Redesigning a nanobody against an NTF2 fold immunity protein, one mutant at a time

The target is an NTF2 fold immunity protein from Acanthopleuribacteraceae, and the sequence used here may be only one domain of it. The binder is a nanobody, numbered sequentially along its chain rather than by an antibody scheme. Both the structures and the effects on binding described below were computed, not measured, and no design has been tested in the laboratory.

Target sequence: MIDVKEAVRIASDHFTAFFEGKRVGEQLLEEVELSEDKKLWQITIGYDWQPGSGTASLGPGQRMFKVLHVDVETGAVLAMRKTTF

Starting nanobody: QVQLQESGGGLVQAGGSLRLSCATSTHTLDRYQMAWFRQAPGKEREFVAVLFWKSGVTDYANSVKNRFTISRDNAKNTVYLQMNSLKPEDTAVYYCAASRHLSFNWSASSFDNWGQGTQVTVSS

Predicted structure:
């Protein structure tokens, strides 16, 4: 079974791989929770996103959030969804 | 900023139990992650336990797993550390800590609000 520390690592690695080559900033762990049925770790990551990925952009862009669902038993990332936080 | 005040430390025999309390300021803690750290003489502050206030998720250092329990009382805005089966190596100053954001580890540098600490001494 995957503990919270490993679930956070798995979620972070998945997020980083998904955004490889994209400009995202200030990645923060915002929330960690266990689903009601205790089968999923739900890991919320906040980040800064600039539409259009301009290399000359200044400032932090728009704050966005993803929640990752990590299977408690296998460590598989079952979903990564936009959320409001 | 949240203000933190620990209490409940003292002298206890090995094998005994002790409960620490951490009173917080009276504002909402929903976005906070609360932790206990400890510092023995000549050592750096060591992670003991973390609690995510809203979700109730907890984690522990391996050295205290199954002996210590972190918990909360929402109505009192208070965090507890129940310490059972105490050993002389648990002797330390225990600190309550808080942060609205965590890095992907629970090092002392990840927390920006700290209490003054309470001494726990475990005699053999």

The first mutant carried a single mutation in CDR3, His101 to Arg. It was predicted to bind more tightly than the starting design, and became the best design so far. His101 had packed on the target's Leu28. Arg101 kept that contact and added the target's Glu30, while nearby Phe104 also reached Gln27 and Leu28. The new side chain sits close to the target's Arg63, a like charge, but attraction to the acidic Glu30 probably outweighs that.

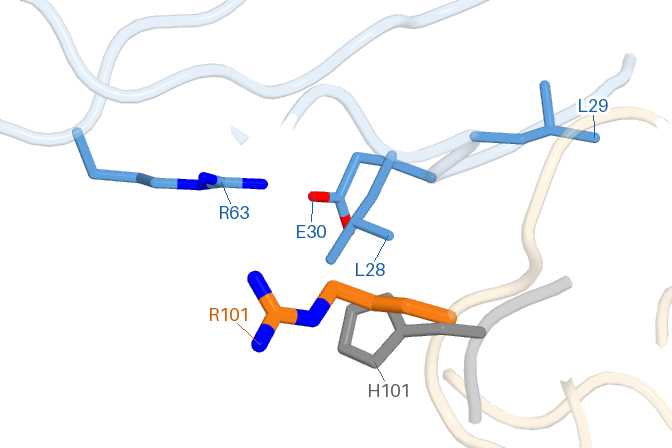
His101 to Arg, with the old side chain in gray, the new one in orange and the target's Leu28, Leu29, Glu30 and Arg63 in blue. Each close-up shows one of several predicted models, with close polar atoms joined by dashes; the text goes by what most predictions agree on, which may be fewer bonds.

Next came Phe52 to Leu, in CDR2. This mutation was predicted to be severely damaging, and the best design so far stayed as it was. Phe52 had packed on the target's Leu29 and Val32. With Leu there, the modeled complex no longer settled into a dependable arrangement. Leu is just as greasy but smaller and not aromatic, so the flat ring may be what this spot needs.

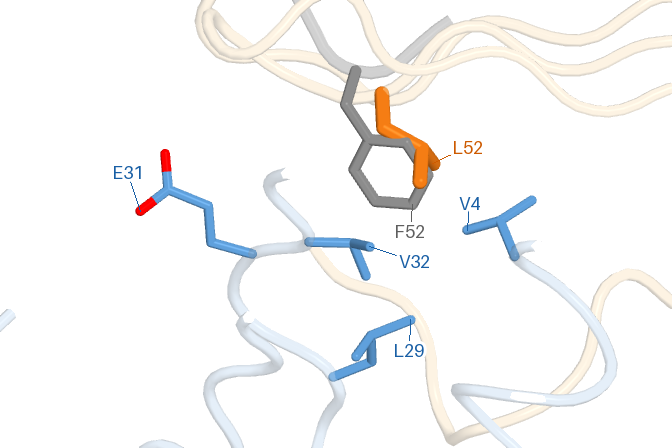
Phe52 to Leu, near the target's Val4, Leu29, Glu31 and Val32.

The following mutant combined Phe52 to Arg and Lys54 to Pro in CDR2 with Phe104 to His in CDR3. It was predicted to bind far more weakly and was dropped. Phe104 had the broadest contact of the three, covering the target's Val8, Ser12, Gln27, Leu28, Leu29 and Ile45, whereas Lys54 only brushed Glu31. No trustworthy placement of the mutant emerged. Putting a charge at 52 and a more polar ring at 104, both against largely greasy surfaces, is a plausible cause, though the three mutations can't be separated.

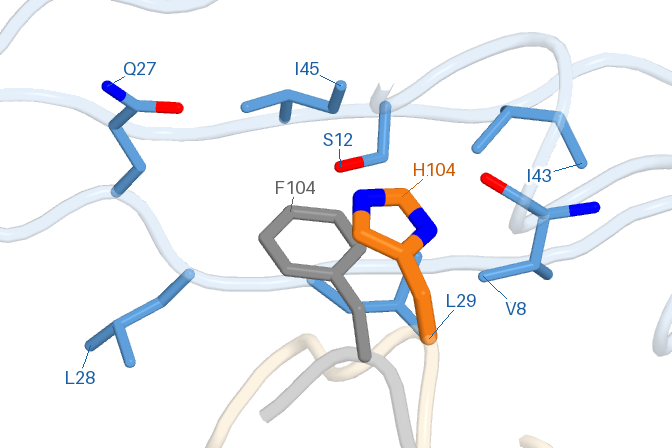
Phe104 to His, laid onto the earlier design's pose, near the target's Val8, Ser12, Gln27, Leu28, Leu29, Ile43 and Ile45.

Another triple mutant paired Phe52 to Tyr and Lys54 to Arg with Arg101 to Ala. It was predicted to bind more weakly, though the drop was less severe, and it was not kept. Tyr52 held on to the target's Val32 but lost Leu29, and Arg54 made only glancing contacts. Ala101 still touched Leu28 but no longer reached Glu30. Losing the positive charge opposite that acid may account for part of the decline.

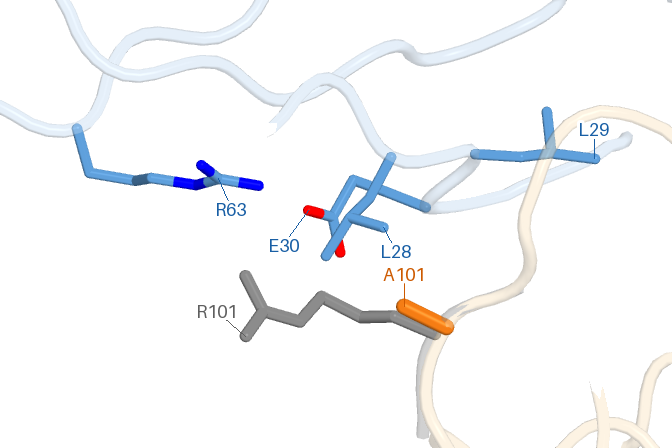
Arg101 to Ala, near the target's Leu28, Leu29, Glu30 and Arg63.

Position 52 was then changed alone, Phe52 to Ser. The mutation was predicted to be highly damaging, so Phe stayed. The ring's contacts with the target's Leu29 and Val32 had no reliable successor, because the model could not place this mutant with confidence. Ser is small and polar, a poor match for two greasy neighbors.

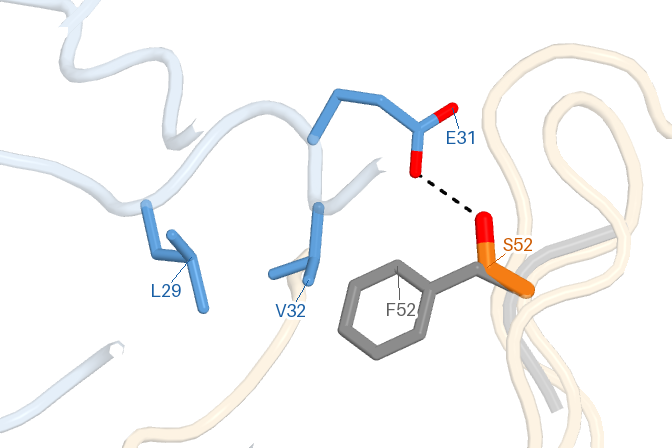
Phe52 to Ser, near the target's Leu29, Glu31 and Val32.

The next mutant joined Asp59 to Arg in CDR2 with Leu102 to Lys and Ser103 to Thr in CDR3. It was predicted to bind far more weakly, and the best design so far was unchanged. Asp59 had packed on the target's Val4, Leu102 had shared a backbone-to-backbone hydrogen bond with Leu29, and Ser103 had merely grazed Leu29. None of these could be traced in the mutant, whose position on the target was uncertain. Lys102 would bring a charge close to greasy Leu29, which may have hurt, but the blame can't be assigned to one mutation.

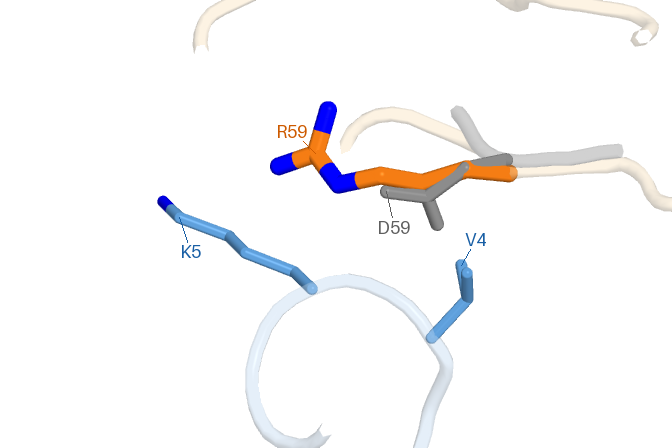
Asp59 to Arg, near the target's Val4 and Lys5.

Four mutations came together in the next mutant: Phe52 to Trp, Asp59 to Lys, Leu102 to Ile and Phe104 to Leu. It was predicted to bind more weakly, and was set aside. Several contacts actually looked sound. Trp52 kept the target's Leu29 and Val32 and added Glu31, Lys59 formed a salt bridge with Asp3, Ile102 kept the backbone bond to Leu29, and Trp106 gained a contact with Leu29. Leu104, however, touched only Val8 and Leu29. Being smaller than Phe, it probably left part of that surface uncovered.

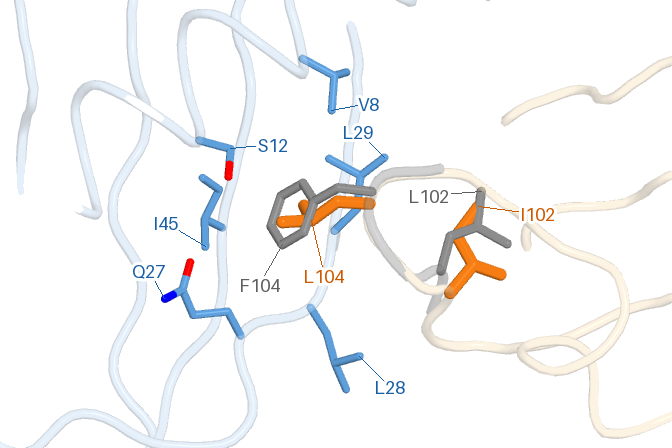
Phe104 to Leu and Leu102 to Ile, near the target's Val8, Ser12, Gln27, Leu28, Leu29 and Ile45.

Phe52 to Gly followed, again alone. It was predicted to be severely damaging and went no further. Gly has no side chain to offer the target's Leu29 and Val32, and the modeled complex lost its definition. The simplest reading is that the contact was removed and nothing replaced it.

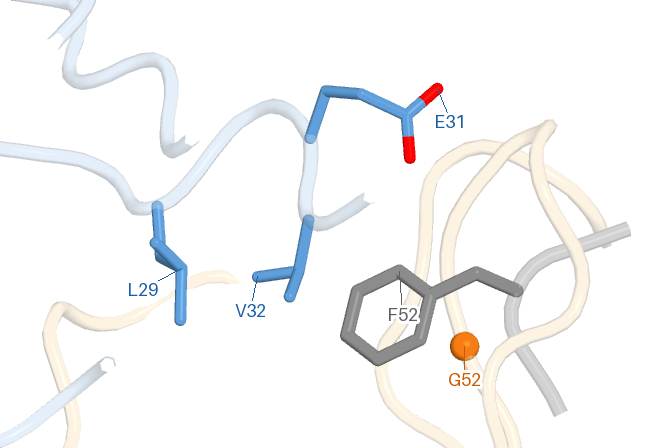
Phe52 to Gly, near the target's Leu29, Glu31 and Val32.

Phe52 to Gln restored some length at the same position. This mutation too was predicted to weaken binding greatly, and Phe52 was retained. Gln is larger than Ser or Gly, yet no dependable pose came out. Its polar end is likely a poor partner for the target's Leu29 and Val32, so bulk without greasiness does not seem to be enough.

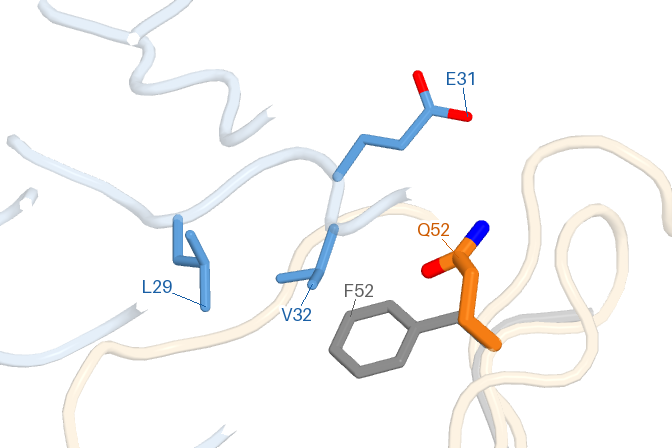
Phe52 to Gln, near the target's Leu29, Glu31 and Val32.

Attention moved along CDR2 with Val57 to Ile. The mutation was predicted to be advantageous, and this mutant became the best design so far. Val57 had packed on the target's Val4, Val32, Glu33 and Trp41. Ile57 kept Val4, Val32 and Trp41, and exchanged Glu33 for Leu34. The slightly larger greasy side chain probably suits these mostly greasy neighbors better.

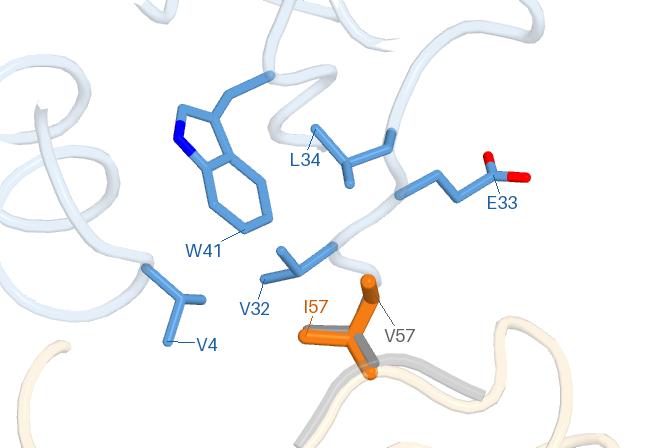
Val57 to Ile, near the target's Val4, Val32, Glu33, Leu34 and Trp41.

Ser55 to Phe was tried next, also in CDR2. It was predicted to be very damaging and was not carried forward. Ser55's side chain had made a hydrogen bond to the backbone of the target's Val32 and had packed on Glu33. Phe cannot form that bond and is far bulkier, which may be why no steady complex was modeled.

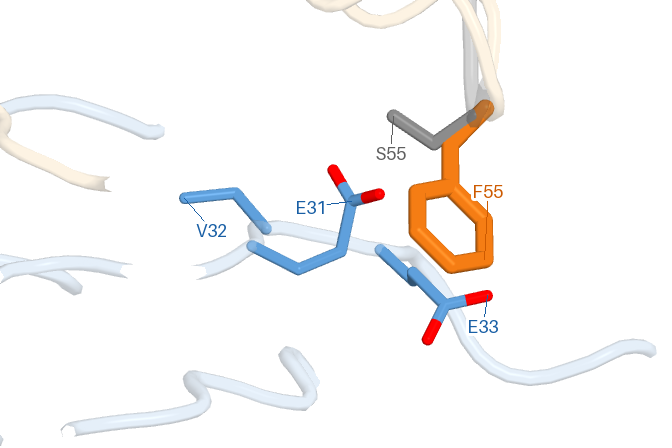
Ser55 to Phe, laid onto the earlier design's pose, near the target's Glu31, Val32 and Glu33.

A triple mutant then combined Phe52 to Ile, Ile57 back to Val, and Phe104 to Tyr. It was predicted to bind far more weakly, leaving Ile57 and both Phe residues in place. The contacts at all three positions became unreadable for want of a reliable pose. Ile52 is greasy but lacks a ring, which may have mattered here, but the other two mutations could have contributed.

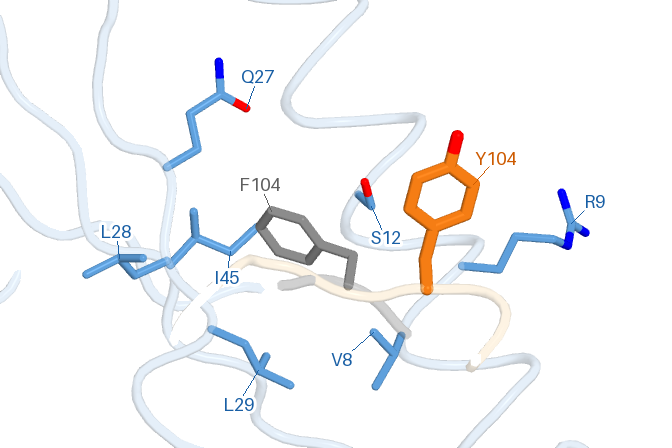
Phe104 to Tyr, near the target's Val8, Arg9, Ser12, Gln27, Leu28, Leu29 and Ile45.

The next mutant held Gln33 to Pro in CDR1, plus Arg101 to Gly, Phe104 to Ile and Asn105 to Asp in CDR3. It was predicted to bind much more weakly and was rejected. Gln33 had made a side-chain hydrogen bond to the backbone of the target's Glu30, and Pro33 only skimmed that residue. Gly101 was left with faint contacts, and Ile104 kept just Val8 and Ser12. Position 105 had no steady contact before or after. Smaller side chains at 101 and 104 probably cost much of the contact surface, in shares that can't be told apart.

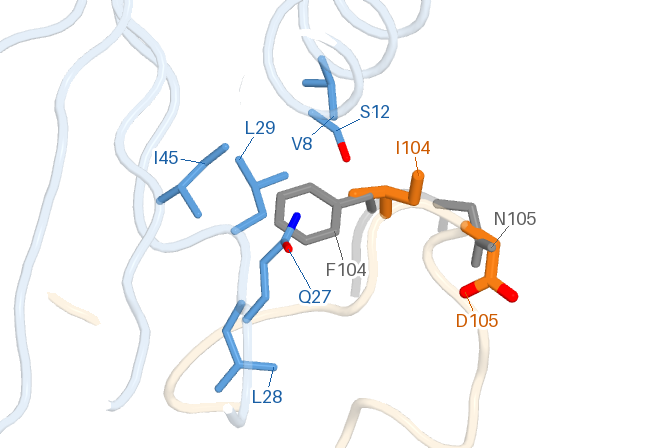
Phe104 to Ile and Asn105 to Asp, near the target's Val8, Ser12, Gln27, Leu28, Leu29 and Ile45.

Three more CDR3 mutations were grouped next: Ser103 to Thr, Phe104 to Asn and Trp106 to Tyr. The mutant was predicted to bind far more weakly, so the best design so far stood. Asn104 gave up the whole greasy contact and only brushed the target's Lys5 and Arg9, while Tyr106 kept Lys5 but lost Val4. Arg100 did gain a salt bridge with Glu30 and Leu102 packed on Leu29, but Gln33 and Arg101 both lost their hold on Glu30. Polar Asn is a likely weak point, though not an isolated one.

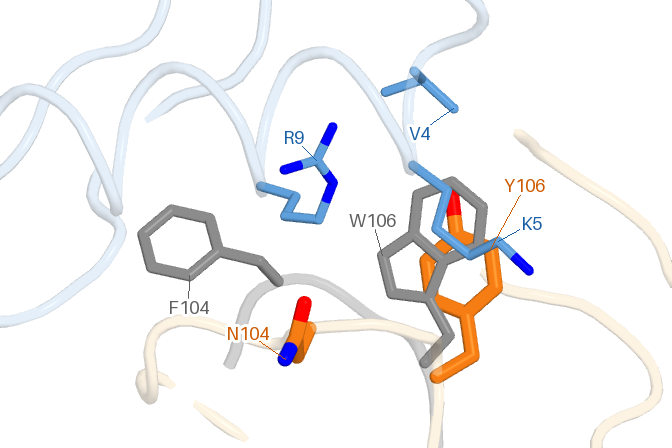
Phe104 to Asn and Trp106 to Tyr, with the old binder laid onto the new pose, near the target's Val4, Lys5 and Arg9.

Arg31 to Asn in CDR1, Ser55 to Ala in CDR2 and Phe104 to Tyr in CDR3 were combined next. The prediction was a large loss of binding, and none of the three was kept. Arg31 had packed on the target's Phe85, and Ser55 had been bonded to the backbone of Val32. The mutant had no well-defined position on the target. Ala55 cannot make the hydrogen bond that Ser55 made, which may be part of the problem.

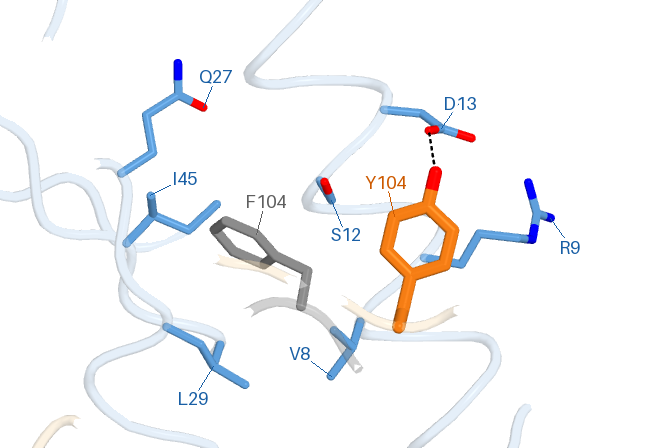
Phe104 to Tyr, near the target's Val8, Arg9, Ser12, Asp13, Gln27, Leu29 and Ile45.

The next mutant brought together Lys54 to His, Ser99 to Gly and Phe104 to Val. It was predicted to bind more tightly, and all three mutations were carried forward. His54 hydrogen-bonded to and packed on the target's Glu31, which Lys54 had only grazed. Val104 gave up Phe104's many contacts and packed on Arg9 instead. Elsewhere, Arg31 formed a salt bridge with Glu30, and Arg100 packed on Leu28 and made a backbone-to-backbone hydrogen bond with Leu29, while Gln33 and Arg101 lost contacts. The new polar and charged contacts may have repaid the loss at 104. Gly99 touched nothing steadily, so its part is unexplained.

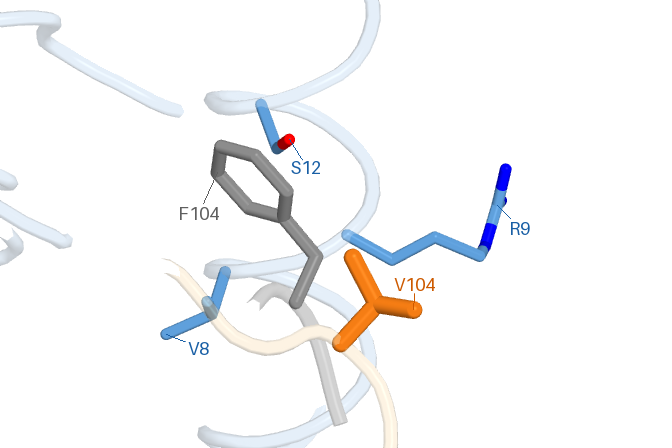
Phe104 to Val, with the old binder laid onto the new pose, near the target's Val8, Arg9 and Ser12.

Four mutations followed: Gln33 to Tyr, Asp59 to Ser, Leu102 to Met and Ser103 to Arg. Together they were predicted to be advantageous, and the mutant became the best design so far. Tyr33 packed on the target's Leu29. Ser59 hydrogen-bonded with Asp3 and Lys5, where Asp59 had sat near the like charge of Asp3. Met102 packed on Ser12, Phe15, Gln27, Leu28 and Ile45, and gained a backbone-to-backbone hydrogen bond with Gln27. Arg103 made only slight contacts. Some bonds from Arg31 and Ser55 were lost. Relief of the charge clash at 59 and wider greasy contact at 102 are both reasonable explanations, but neither was tested alone.

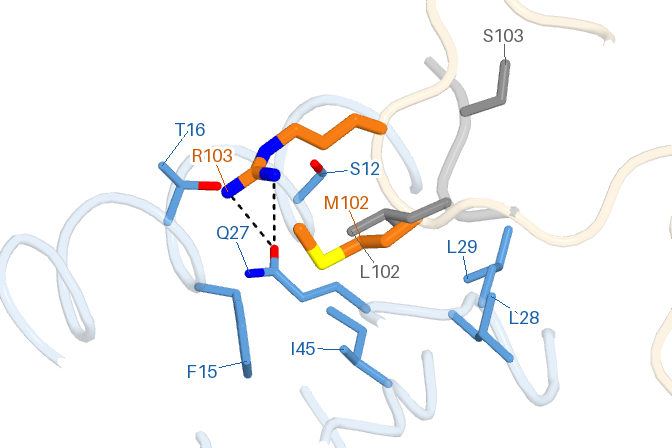
Leu102 to Met and Ser103 to Arg, near the target's Ser12, Phe15, Thr16, Gln27, Leu28, Leu29 and Ile45.

Arg100 to Trp, in CDR3, was tested by itself. It was predicted to be severely damaging, and Arg100 was kept. Arg100 had packed on the target's Leu28, formed a salt bridge with Glu30 and bonded backbone to backbone with Leu29. Trp100 had no steady contact with the target at all. Trp carries no charge, so it could not replace the salt bridge.

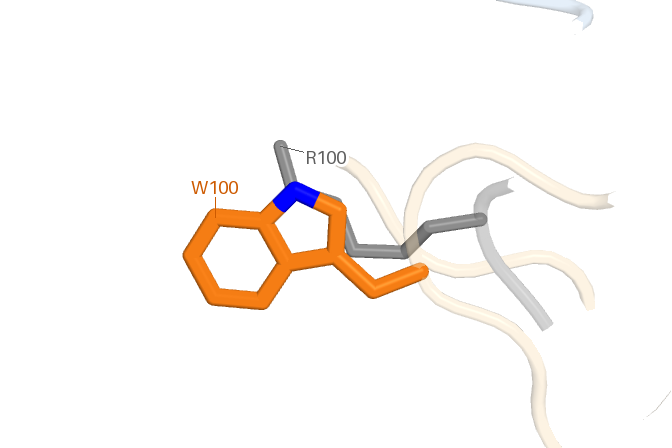
Arg100 to Trp, with the old binder laid onto the new pose and no target residue close enough to be drawn.

Position 52 came up once more, as Phe52 to His. The mutation was predicted to weaken binding greatly and was discarded. By now Phe52 packed on the target's Val4 and Val32, and with His there no convincing pose was found. His is aromatic, but it is smaller and more polar than Phe, which probably suits these two Val residues poorly.

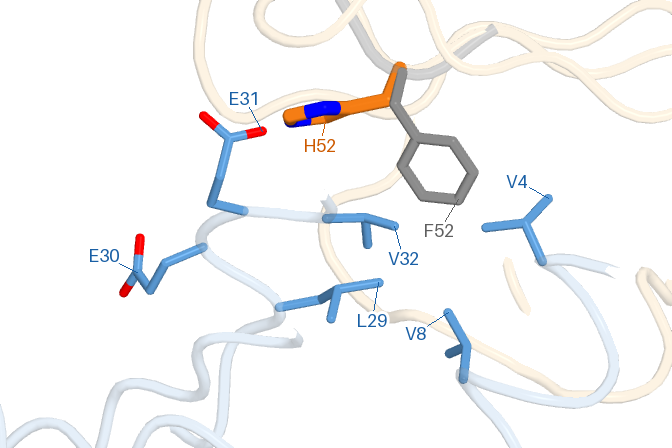
Phe52 to His, laid onto the earlier design's pose, near the target's Val4, Val8, Leu29, Glu30, Glu31 and Val32.

The best design overall was therefore the mutant that introduced Tyr33, Ser59, Met102 and Arg103, on top of the earlier Arg101, Ile57, His54, Gly99 and Val104. It is predicted to bind far more tightly than the starting nanobody.

Best design: QVQLQESGGGLVQAGGSLRLSCATSTHTLDRYYMAWFRQAPGKEREFVAVLFWHSGITSYANSVKNRFTISRDNAKNTVYLQMNSLKPEDTAVYYCAAGRRMRVNWSASSFDNWGQGTQVTVSS

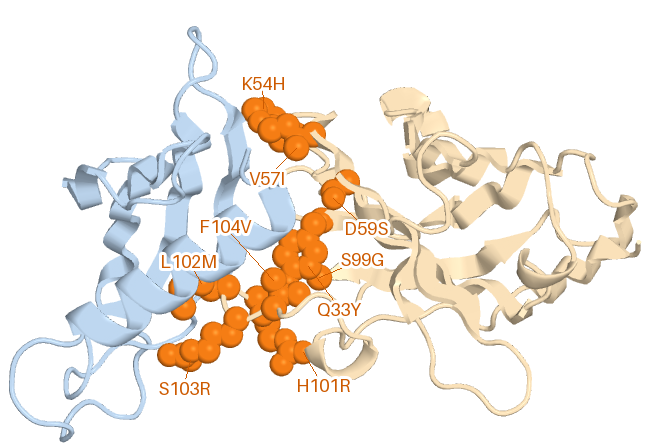
The whole complex, with the target in pale blue, the binder in pale orange and the side chains that differ from the start as orange spheres.

What does this target want from a binder? The predictions favor a greasy center in CDR2. Phe52 is the clearest case: Leu, Ser, Gly, Gln and His were each predicted to be highly damaging on their own. Tyr and Trp appeared only in mixed mutants with milder losses, so a large aromatic side chain seems to matter, but they remain unproven as substitutes. At 57, Ile is favored over Val, against the target's Val4, Val32 and Trp41. Between them, position 55 favors a small side chain that can hydrogen-bond to the backbone of Val32. Phe failed there alone, and Ala failed in a group.

Around this center, the predictions favor matching the target's charges. Arg100 suits Glu30, and replacing it with Trp was costly. Arg101 beat His early on, though its contacts with Leu28 and Glu30 later disappeared, so its continuing role is unclear. His54 near Glu31 and Ser59 between Asp3 and Lys5 look helpful, but both arrived in groups. So did Tyr33 on Leu29 and Met102, whose long greasy side chain reaches Phe15, Leu28 and Ile45. Trp106, on Lys5 and Val8, is also worth keeping, since the one mutant that changed it fared badly, again in a group.

Position 104 calls for caution. His, Leu, Tyr, Ile and Asn all appeared there in mutants that lost, yet Val appeared in one that won, so Phe is not strictly required once other contacts shift. The predictions advise against polar, tiny or ringless side chains at 52, bulk at 55, and giving up the charge at 100.